Reading an antibody interface against a DoxX family membrane protein

The target was a DoxX family membrane protein from Corynebacterium; the sequence used may be only one domain of it.

Target sequence: MSMQIPESVRLAAVLVPLAGVGALHFPPKTARVVDRLIPEFLPGPKRAWTVGSGVIEVGTAAALLMPRTRSAAATVAAVLLTALWVGNIKMAWDWRGKSPSKRAIAYGRLPLQIPLIAAARSLR

The binder was an antibody Fv, made of a heavy-chain variable domain (VH) and a light-chain variable domain (VL). Residues are numbered sequentially along each chain, not by an antibody numbering scheme.

Starting design: VH: EVQLQESGPSLVKPSQTLSLTCSVTGDSIDSDNWSWIRKFPGNKLEYMGYIDFMEYTEYHPSLKSRISITRDTSKNQYYLQLNSVTTEDTATYYCARDELDYWGQGTSVTVSS VL: DIVLTQSPATLSVTPGDSVSLSCRASQSVLGYFHWYQQKSHESPRLLIKYASTLESGIPSRFSGSGSGTDFTLSINSVETEDFGMYFCQQGFDDPWTFGGGTKLEIK

Here is the predicted structure of the unmutated complex.
Amino acid sequence: MSMQIPESVRLAAVLVPLAGVGALHFPPKTARVVDRLIPEFLPGPKRAWTVGSGVIEVGTAAALLMPRTRSAAATVAAVLLTALWVGNIKMAWDWRGKSPSKRAIAYGRLPLQIPLIAAARSLR
Amino acid sequence: EVQLQESGPSLVKPSQTLSLTCSVTGDSIDSDNWSWIRKFPGNKLEYMGYIDFMEYTEYHPSLKSRISITRDTSKNQYYLQLNSVTTEDTATYYCARDELDYWGQGTSVTVSS
Amino acid sequence: DIVLTQSPATLSVTPGDSVSLSCRASQSVLGYFHWYQQKSHESPRLLIKYASTLESGIPSRFSGSGSGTDFTLSINSVETEDFGMYFCQQGFDDPWTFGGGTKLEIK
Repeated sequence: MSMQIPESVRLAAVLVPLAGVGALHFPPKTARVVDRLIPEFLPGPKRAWTVGSGVIEVGTAAALLMPRTRSAAATVAAVLLTALWVGNIKMAWDWRGKSPSKRAIAYGRLPLQIPLIAAARSLR
Repeated sequence: EVQLQESGPSLVKPSQTLSLTCSVTGDSIDSDNWSWIRKFPGNKLEYMGYIDFMEYTEYHPSLKSRISITRDTSKNQYYLQLNSVTTEDTATYYCARDELDYWGQGTSVTVSS
Repeated sequence: DIVLTQSPATLSVTPGDSVSLSCRASQSVLGYFHWYQQKSHESPRLLIKYASTLESGIPSRFSGSGSGTDFTLSINSVETEDFGMYFCQQGFDDPWTFGGGTKLEIK
């Protein structure tokens, strides 16, 4: 069975969220939310990880637009989306004592990232 | 323009709970992050914590066991609750937008028998 | 915690003098560094954000400079309304911290 999803659809599915999430790392209000998602075991200040990952995410999204760099950028995007998934696992763990509705959001979104990671890998 | 106003008791006995209210006008509290800061005698400022627009909170590690910040969007207010206070909690308490660009006037709280 | 060390603790000047206030961070804060003024019986007022950006409504005689760990607030031609406390603050790593303050007073 051929699972032929057009390249343009796979590209948009990766590029749009990556650019959007990356852009949210810089305004003070949303940067505070991103800071909270940085795992405690990572060395150094959380804001450094927030700013650095935002730059990489926006830069990767820009590189995905250019056919010459798309394959390399797709590899970076797959790594970034996997790292985001690890961060979402941390949030799910942090929320284990929260209300059932917050727990449902935190736990339910974890499997939804698998198709995004697969789409990024498919563009390599 | 955003305005913040603290309210609550000026005197609290040791071991009791300090409860303060911040009333916000000129902005909706559900669209931004909101903080509590206190200033001890001797001009030492301490950032106590914040509540974000999704109602997540983070607190100063030394206060984490006894602090709670909550909000009520229907009243456009957010709240500080500090349990088990001691005389060392005597300070002027400020509410502020989390960018720390708009501050309330401050409310002086003394913890004394 | 990132410790912010302000110096001098007190600075006595005559109106018209130009002054510089120093703040040193115990580690780099990547320019997430802010300056506040607090006059007697008032709330802190944001003067400079992100090390060097003047907040709207603040007189141009205030300026900020520095990066990494060493930051300076400069006041050209101090006016009588400028006397009071000045605090630095880092917004880079939790918990956010303030310096101990510099008191600007009339000589």

The structures and the verdicts on binding described here were all computed; none was measured, and whether any of these designs truly binds is unknown.

The site on the target was rich in positive charge. Its helices offered K29, R32, R36 and R47, with the nonpolar V33, A48, V51 and W95 set among them, and P45 sat in a loop. In the starting model, VH covered K29, R32, V33, R36 and W95. VH D52 and D98 formed salt bridges with R36 and R32, and VH F53 lay against K29 and V33. VL covered P45, R47, A48 and V51, mainly through Y32 and F92, while its D94 formed a salt bridge with R32 and its W96 lay against the same arginine. This design was the first current lead. In each round below, the edits were made to the current lead and compared with it.

1. The first edit was VH E55→D, in CDR-H2. The glutamate made only slight contact with target K102. What was predicted to happen to binding with E55→D was that it stayed put, and the lead was unchanged. The aspartate was modelled in a salt bridge with K102, yet this brought no predicted gain. The contacts do not explain why.

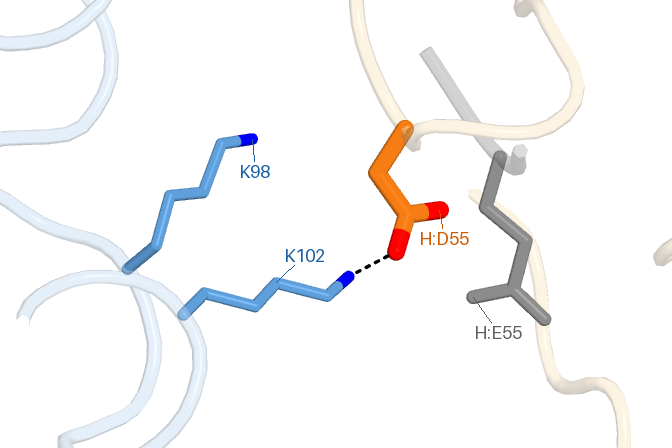
VH E55→D near target K98 and K102, with the old side chain in gray, the new one orange and the target's residues blue. Each close-up shows one of several predicted models, with close polar atoms joined by dashes; a bond that most other predictions lack is treated as absent in the text.

2. The next round joined VH M54→W, in CDR-H2, + VH D98→Y, in CDR-H3. M54 grazed K102, while D98 held a salt bridge with R32. The pair appeared detrimental to predicted binding, and the lead stayed as it was. The model could not place the variant reliably, so there were no new contacts to read. Tyrosine cannot supply the negative charge that D98 offered R32, which may have contributed, but the round does not separate the two edits.

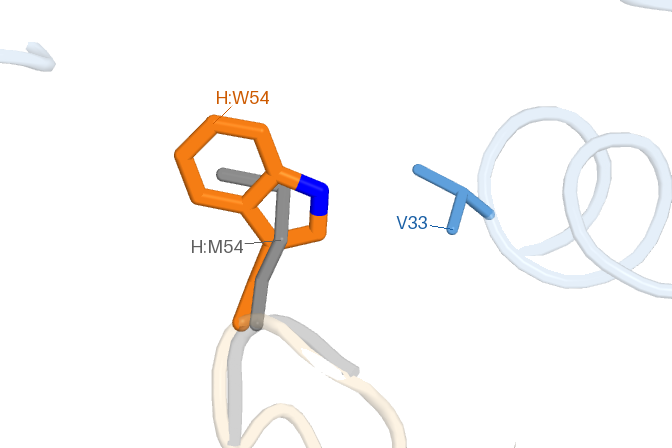
VH M54→W laid onto the earlier design's pose, near target V33.

3. Here VL G91→S, in CDR-L3, was examined. The glycine had only a slight contact with R47. Binding to the target was predicted to be enhanced by the edit, a plain improvement, and the serine variant became the current lead. In the new model, the backbone of S91 made a hydrogen bond to R47. Glycine is the most flexible residue, so a likely reason is that serine steadied the loop.

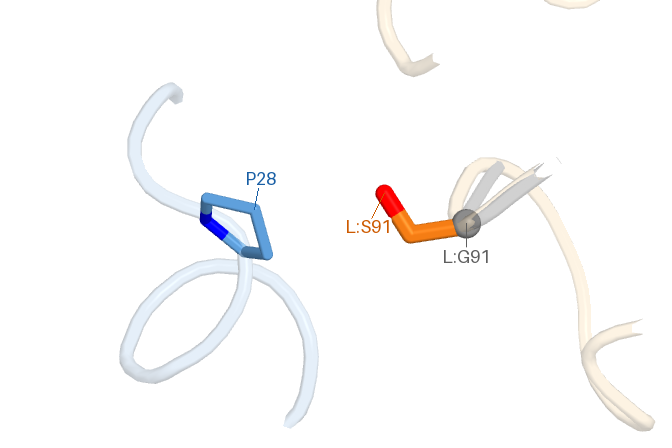
VL G91→S, with the old binder laid onto the new pose, near target P28.

4. VH M54→E returned to CDR-H2, this time alone. In the current lead, M54 lay against V33 and W95, a nonpolar pairing. Modeling suggested that, upon M54→E, the binder retained its affinity for the target, and the lead was kept. E54 turned to K102 instead, while neighboring VH F53 lost its contacts with K29 and V33. A plausible reading is that attraction between opposite charges made up for the lost nonpolar contact.

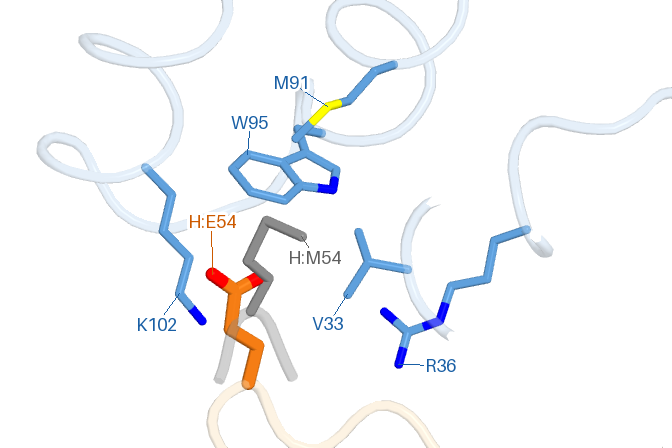
VH M54→E near target V33, R36, M91, W95 and K102.

5. VL F92→Y, in CDR-L3, added a single hydroxyl group to an aromatic ring. F92 had rested against P45, R47 and A48. What the edit produced, where the target was concerned, was weaker predicted binding, and the lead was retained. No dependable placement emerged for the variant. The likely reason is that the hydroxyl made the side chain more polar at a spot where the phenylalanine met nonpolar P45 and A48.

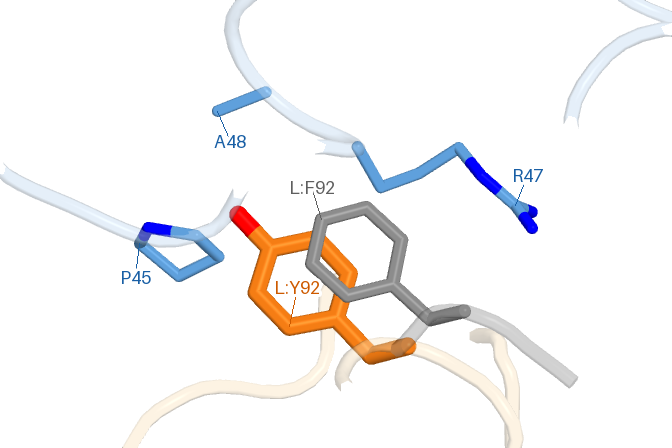
VL F92→Y near target P45, R47 and A48.

6. VH E99→D, in CDR-H3, shortened an acidic side chain that lightly touched P28. Predicted binding stayed put with this edit, and the lead did not change. D99 was modelled in a salt bridge with K29, but VH F53 no longer contacted that lysine. The new charge pairing may simply have offset the lost contact.

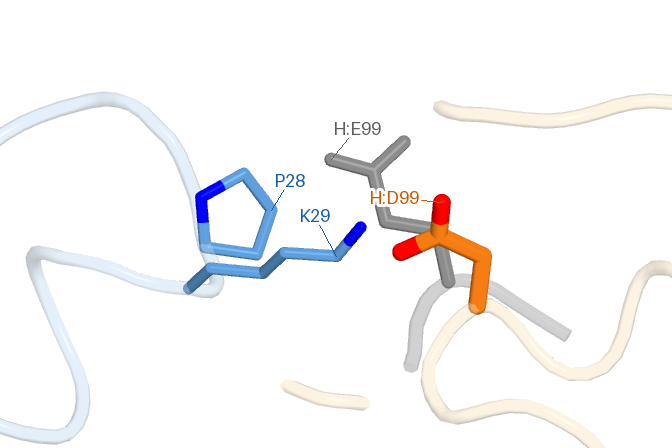
VH E99→D near target P28 and K29.

7. This round combined VH S31→R, in CDR-H1, + VL Y32→H, in CDR-L1. S31 was only lightly in contact with K29, whereas Y32 lay against R47 and V51. Together the edits appeared detrimental to predicted binding, and the lead stood. The backbone of R31 made a hydrogen bond to K29, H32 kept R47 but lost V51, and the whole binder shifted on the target. Arginine beside a lysine adds like charge, and histidine is more polar than tyrosine; either could have contributed, and the round cannot say which did.

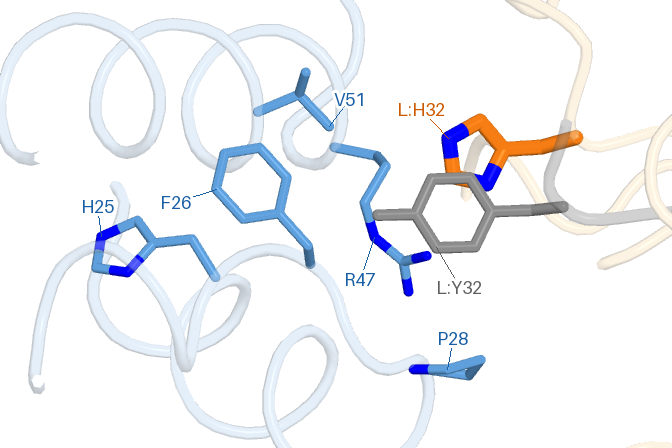
VL Y32→H near target H25, F26, P28, R47 and V51.

8. Here VH D98→Q was examined, replacing the CDR-H3 aspartate and its salt bridge with R32 by an uncharged, polar side chain. Binding to the target was predicted to be unaffected by it, so the lead remained. The Q98 side chain made a hydrogen bond to the backbone of P28 and still lay against R32, and VH E99 also came to rest on P28. These contacts probably compensated for the lost charge pairing.

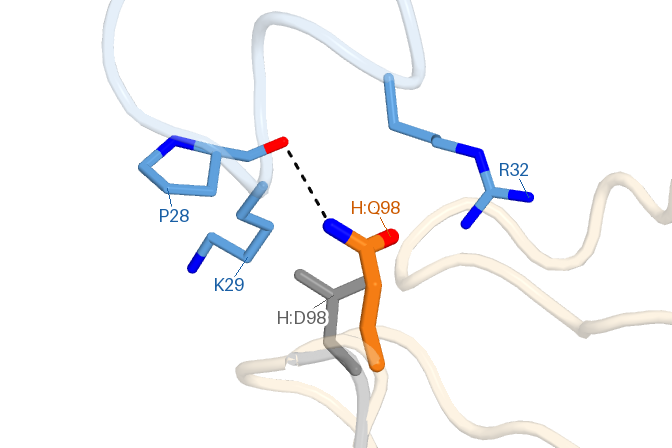
VH D98→Q, with the old binder laid onto the new pose, near target P28, K29 and R32.

9. VL W96→D, in CDR-L3, exchanged a large aromatic side chain that lay against R32 for a small acidic one. Modeling suggested that, upon this edit, the binder retained its affinity for the target, and the lead was not replaced. D96 formed a salt bridge with R32. It seems that charge could stand in for aromatic contact with this arginine.

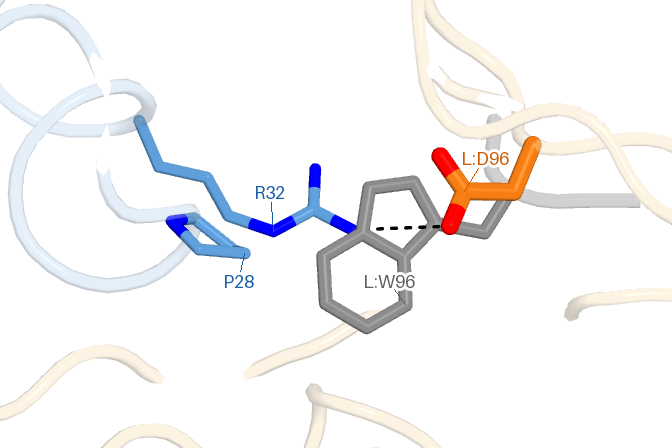
VL W96→D near target P28 and R32.

10. VL W96→F tested the same position with a smaller aromatic ring in place of the tryptophan on R32. What it produced, where the target was concerned, was unaltered predicted binding, and the lead carried on. F96 still lay against R32, and VH E99 gained contact with P28. Since the arginine contact survived, the extra size of tryptophan was probably not essential.

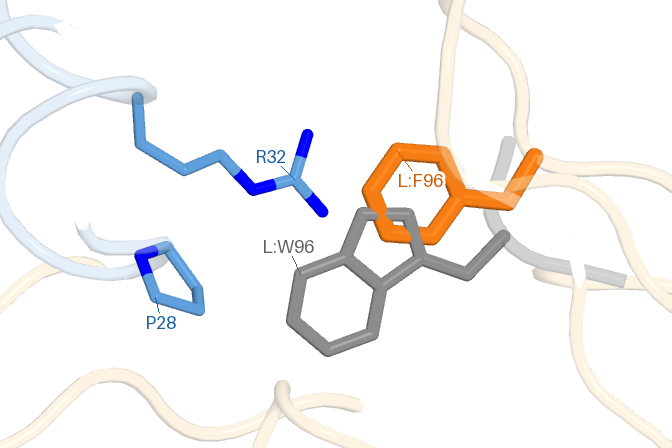
VL W96→F near target P28 and R32.

11. VH N33→K, in CDR-H1, replaced a neutral side chain in contact with K29 by a positively charged one. With this edit, predicted binding went down by a large margin, and the lead was kept. The variant had no trustworthy placement. Repulsion between the new lysine and the basic surface around K29 and R32 is the likeliest cause.

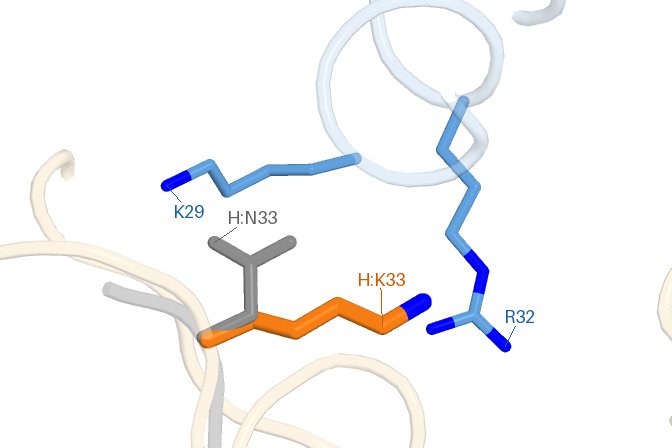
VH N33→K laid onto the earlier design's pose, near target K29 and R32.

12. VH D52→L, in CDR-H2, removed an aspartate that formed a salt bridge with R36 and put a nonpolar side chain in its place. The edit appeared beneficial to predicted binding, a plain gain, and it became the current lead. L52 lay against R32 and V33. Nearby, VH E55 formed a salt bridge with K98, and VH Y56 contacted D94 and made a hydrogen bond to it. Leucine probably suited nonpolar V33 better than aspartate had, and the neighboring contacts may have helped.

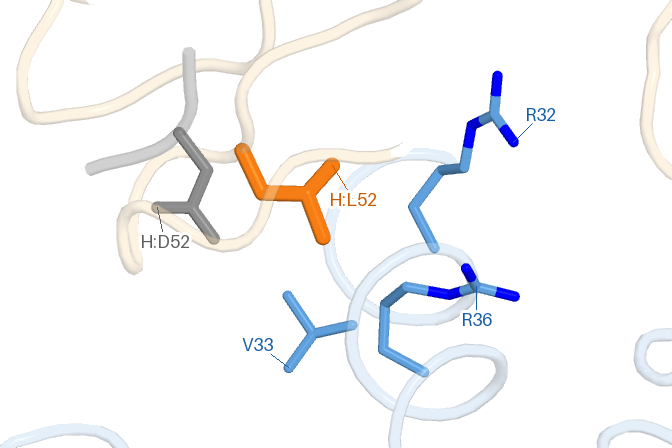
VH D52→L near target R32, V33 and R36.

13. Two conservative edits came together here: VH E58→D, in CDR-H2, + VL Y32→F, in CDR-L1. E58 had a salt bridge with R36, and Y32 lay against R47 and V51. Binding to the target was predicted to be enhanced by the pair, again plainly, and the double variant became the current lead. D58 barely reached R36, while F32 kept both of its predecessor's contacts. VH L52 now met R36, VH Y56 met L37, and the backbone of VH T57 made a hydrogen bond to R36. These gains may outweigh the lost salt bridge, but the credit cannot be divided between the edits.

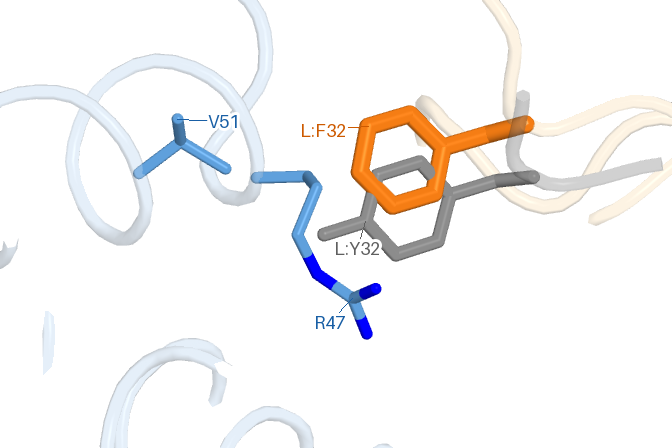
VL Y32→F near target R47 and V51.

14. VH D32→N, in CDR-H1, neutralized an aspartate that sat at the edge of contact with K29. Modeling suggested that the binder retained its affinity for the target, and the lead stayed in place. N32 touched K29 just as lightly, and VH E55 gained contact with K98. With so little contact before or after, the charge at this position probably mattered little.

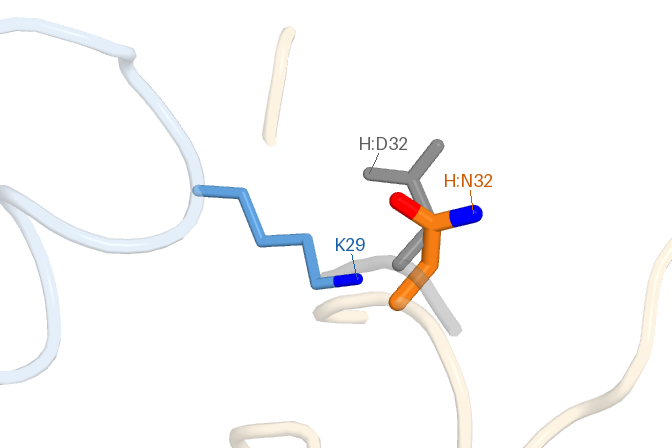
VH D32→N near target K29.

15. VH L52→H, in CDR-H2, was joined to VL F32→L, in CDR-L1. L52 lay against R32, V33 and R36, and F32 against R47 and V51. What the two edits produced, where the target was concerned, was much weaker predicted binding, and the lead was untouched. The model found no reliable placement for the variant. Histidine is more polar than leucine, and leucine lacks the aromatic ring of phenylalanine; either loss could be responsible.

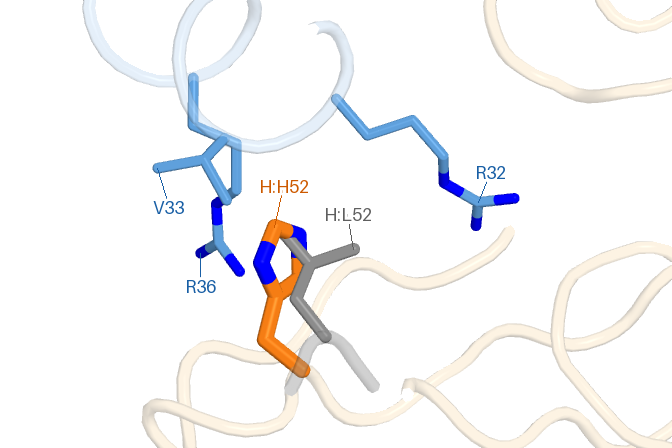
VH L52→H near target R32, V33 and R36.

16. The last round paired VH M54→F + VH E55→A, neighbors in CDR-H2. M54 lay against V33, M91 and W95, and E55 formed salt bridges with K98 and K102. With both edits, predicted binding went down, and the lead held. F54 kept only V33, A55 had no lasting contact with the target, and VH Y56 lost L37 and its hydrogen bond to D94. Alanine cannot pair with the two lysines, which probably hurt, although the phenylalanine may share the blame.

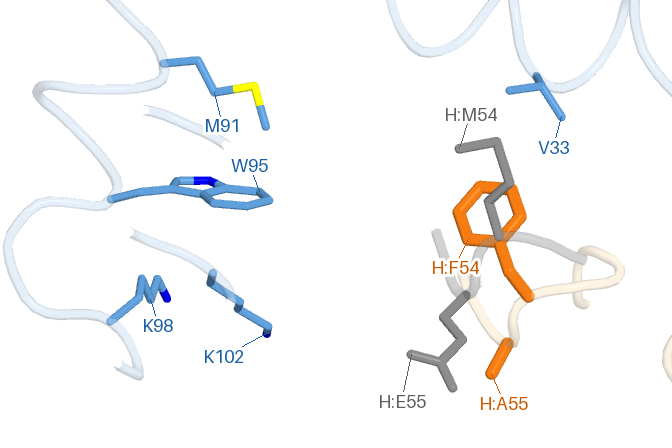
VH M54→F and E55→A near target V33, M91, W95, K98 and K102.

The overall best was therefore the lead from round 13. It carried VL G91→S, VH D52→L, VH E58→D and VL Y32→F, and its predicted binding was far better than that of the starting design.

Final design: VH: EVQLQESGPSLVKPSQTLSLTCSVTGDSIDSDNWSWIRKFPGNKLEYMGYILFMEYTDYHPSLKSRISITRDTSKNQYYLQLNSVTTEDTATYYCARDELDYWGQGTSVTVSS VL: DIVLTQSPATLSVTPGDSVSLSCRASQSVLGFFHWYQQKSHESPRLLIKYASTLESGIPSRFSGSGSGTDFTLSINSVETEDFGMYFCQQSFDDPWTFGGGTKLEIK

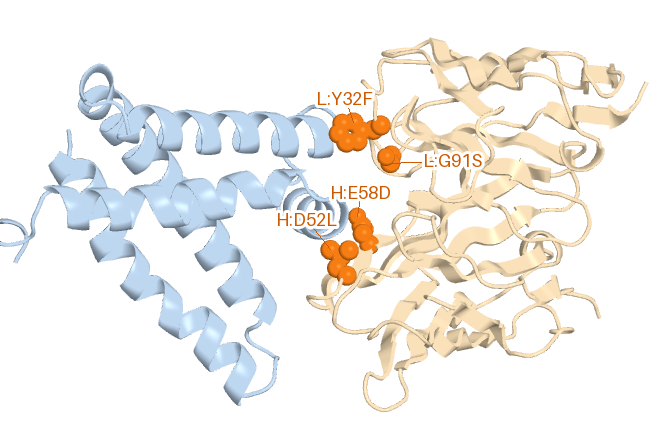
The whole final complex, with the target pale blue, the binder pale orange and the side chains that differ from the start shown as orange spheres.

What the predictions favor for this target is a binder that meets its basic surface with well-placed acids and its nonpolar patches with nonpolar side chains. In VH CDR-H2, position 52 favored leucine, against R32, V33 and R36; aspartate was weaker there, and histidine fared badly, though only in a pair. Position 55 appears to want an acid facing K98 and K102: glutamate and aspartate were equivalent when compared, and alanine was part of a losing pair. Position 54 accepted methionine or glutamate, while its tryptophan and phenylalanine variants were tried only in losing pairs.

In VL, position 92 favored phenylalanine over tyrosine against P45, R47 and A48. Position 32 seems to suit phenylalanine against R47 and V51, with the caution that every edit there came with another. Serine was preferred to glycine at position 91. Position 96 was tolerant, since tryptophan, phenylalanine and aspartate all found a way to engage R32. VH position 98 likewise accepted aspartate or glutamine.

The clearest thing to avoid is added positive charge facing K29, as lysine at VH position 33 showed. A subtler lesson concerns salt bridges. New ones at VH positions 55 and 99 and VL position 96 brought no predicted gain, and giving one up at VH position 52 accompanied an improvement. On this surface, the predictions favor judging an acidic side chain by the whole set of contacts around it, not by its charge alone.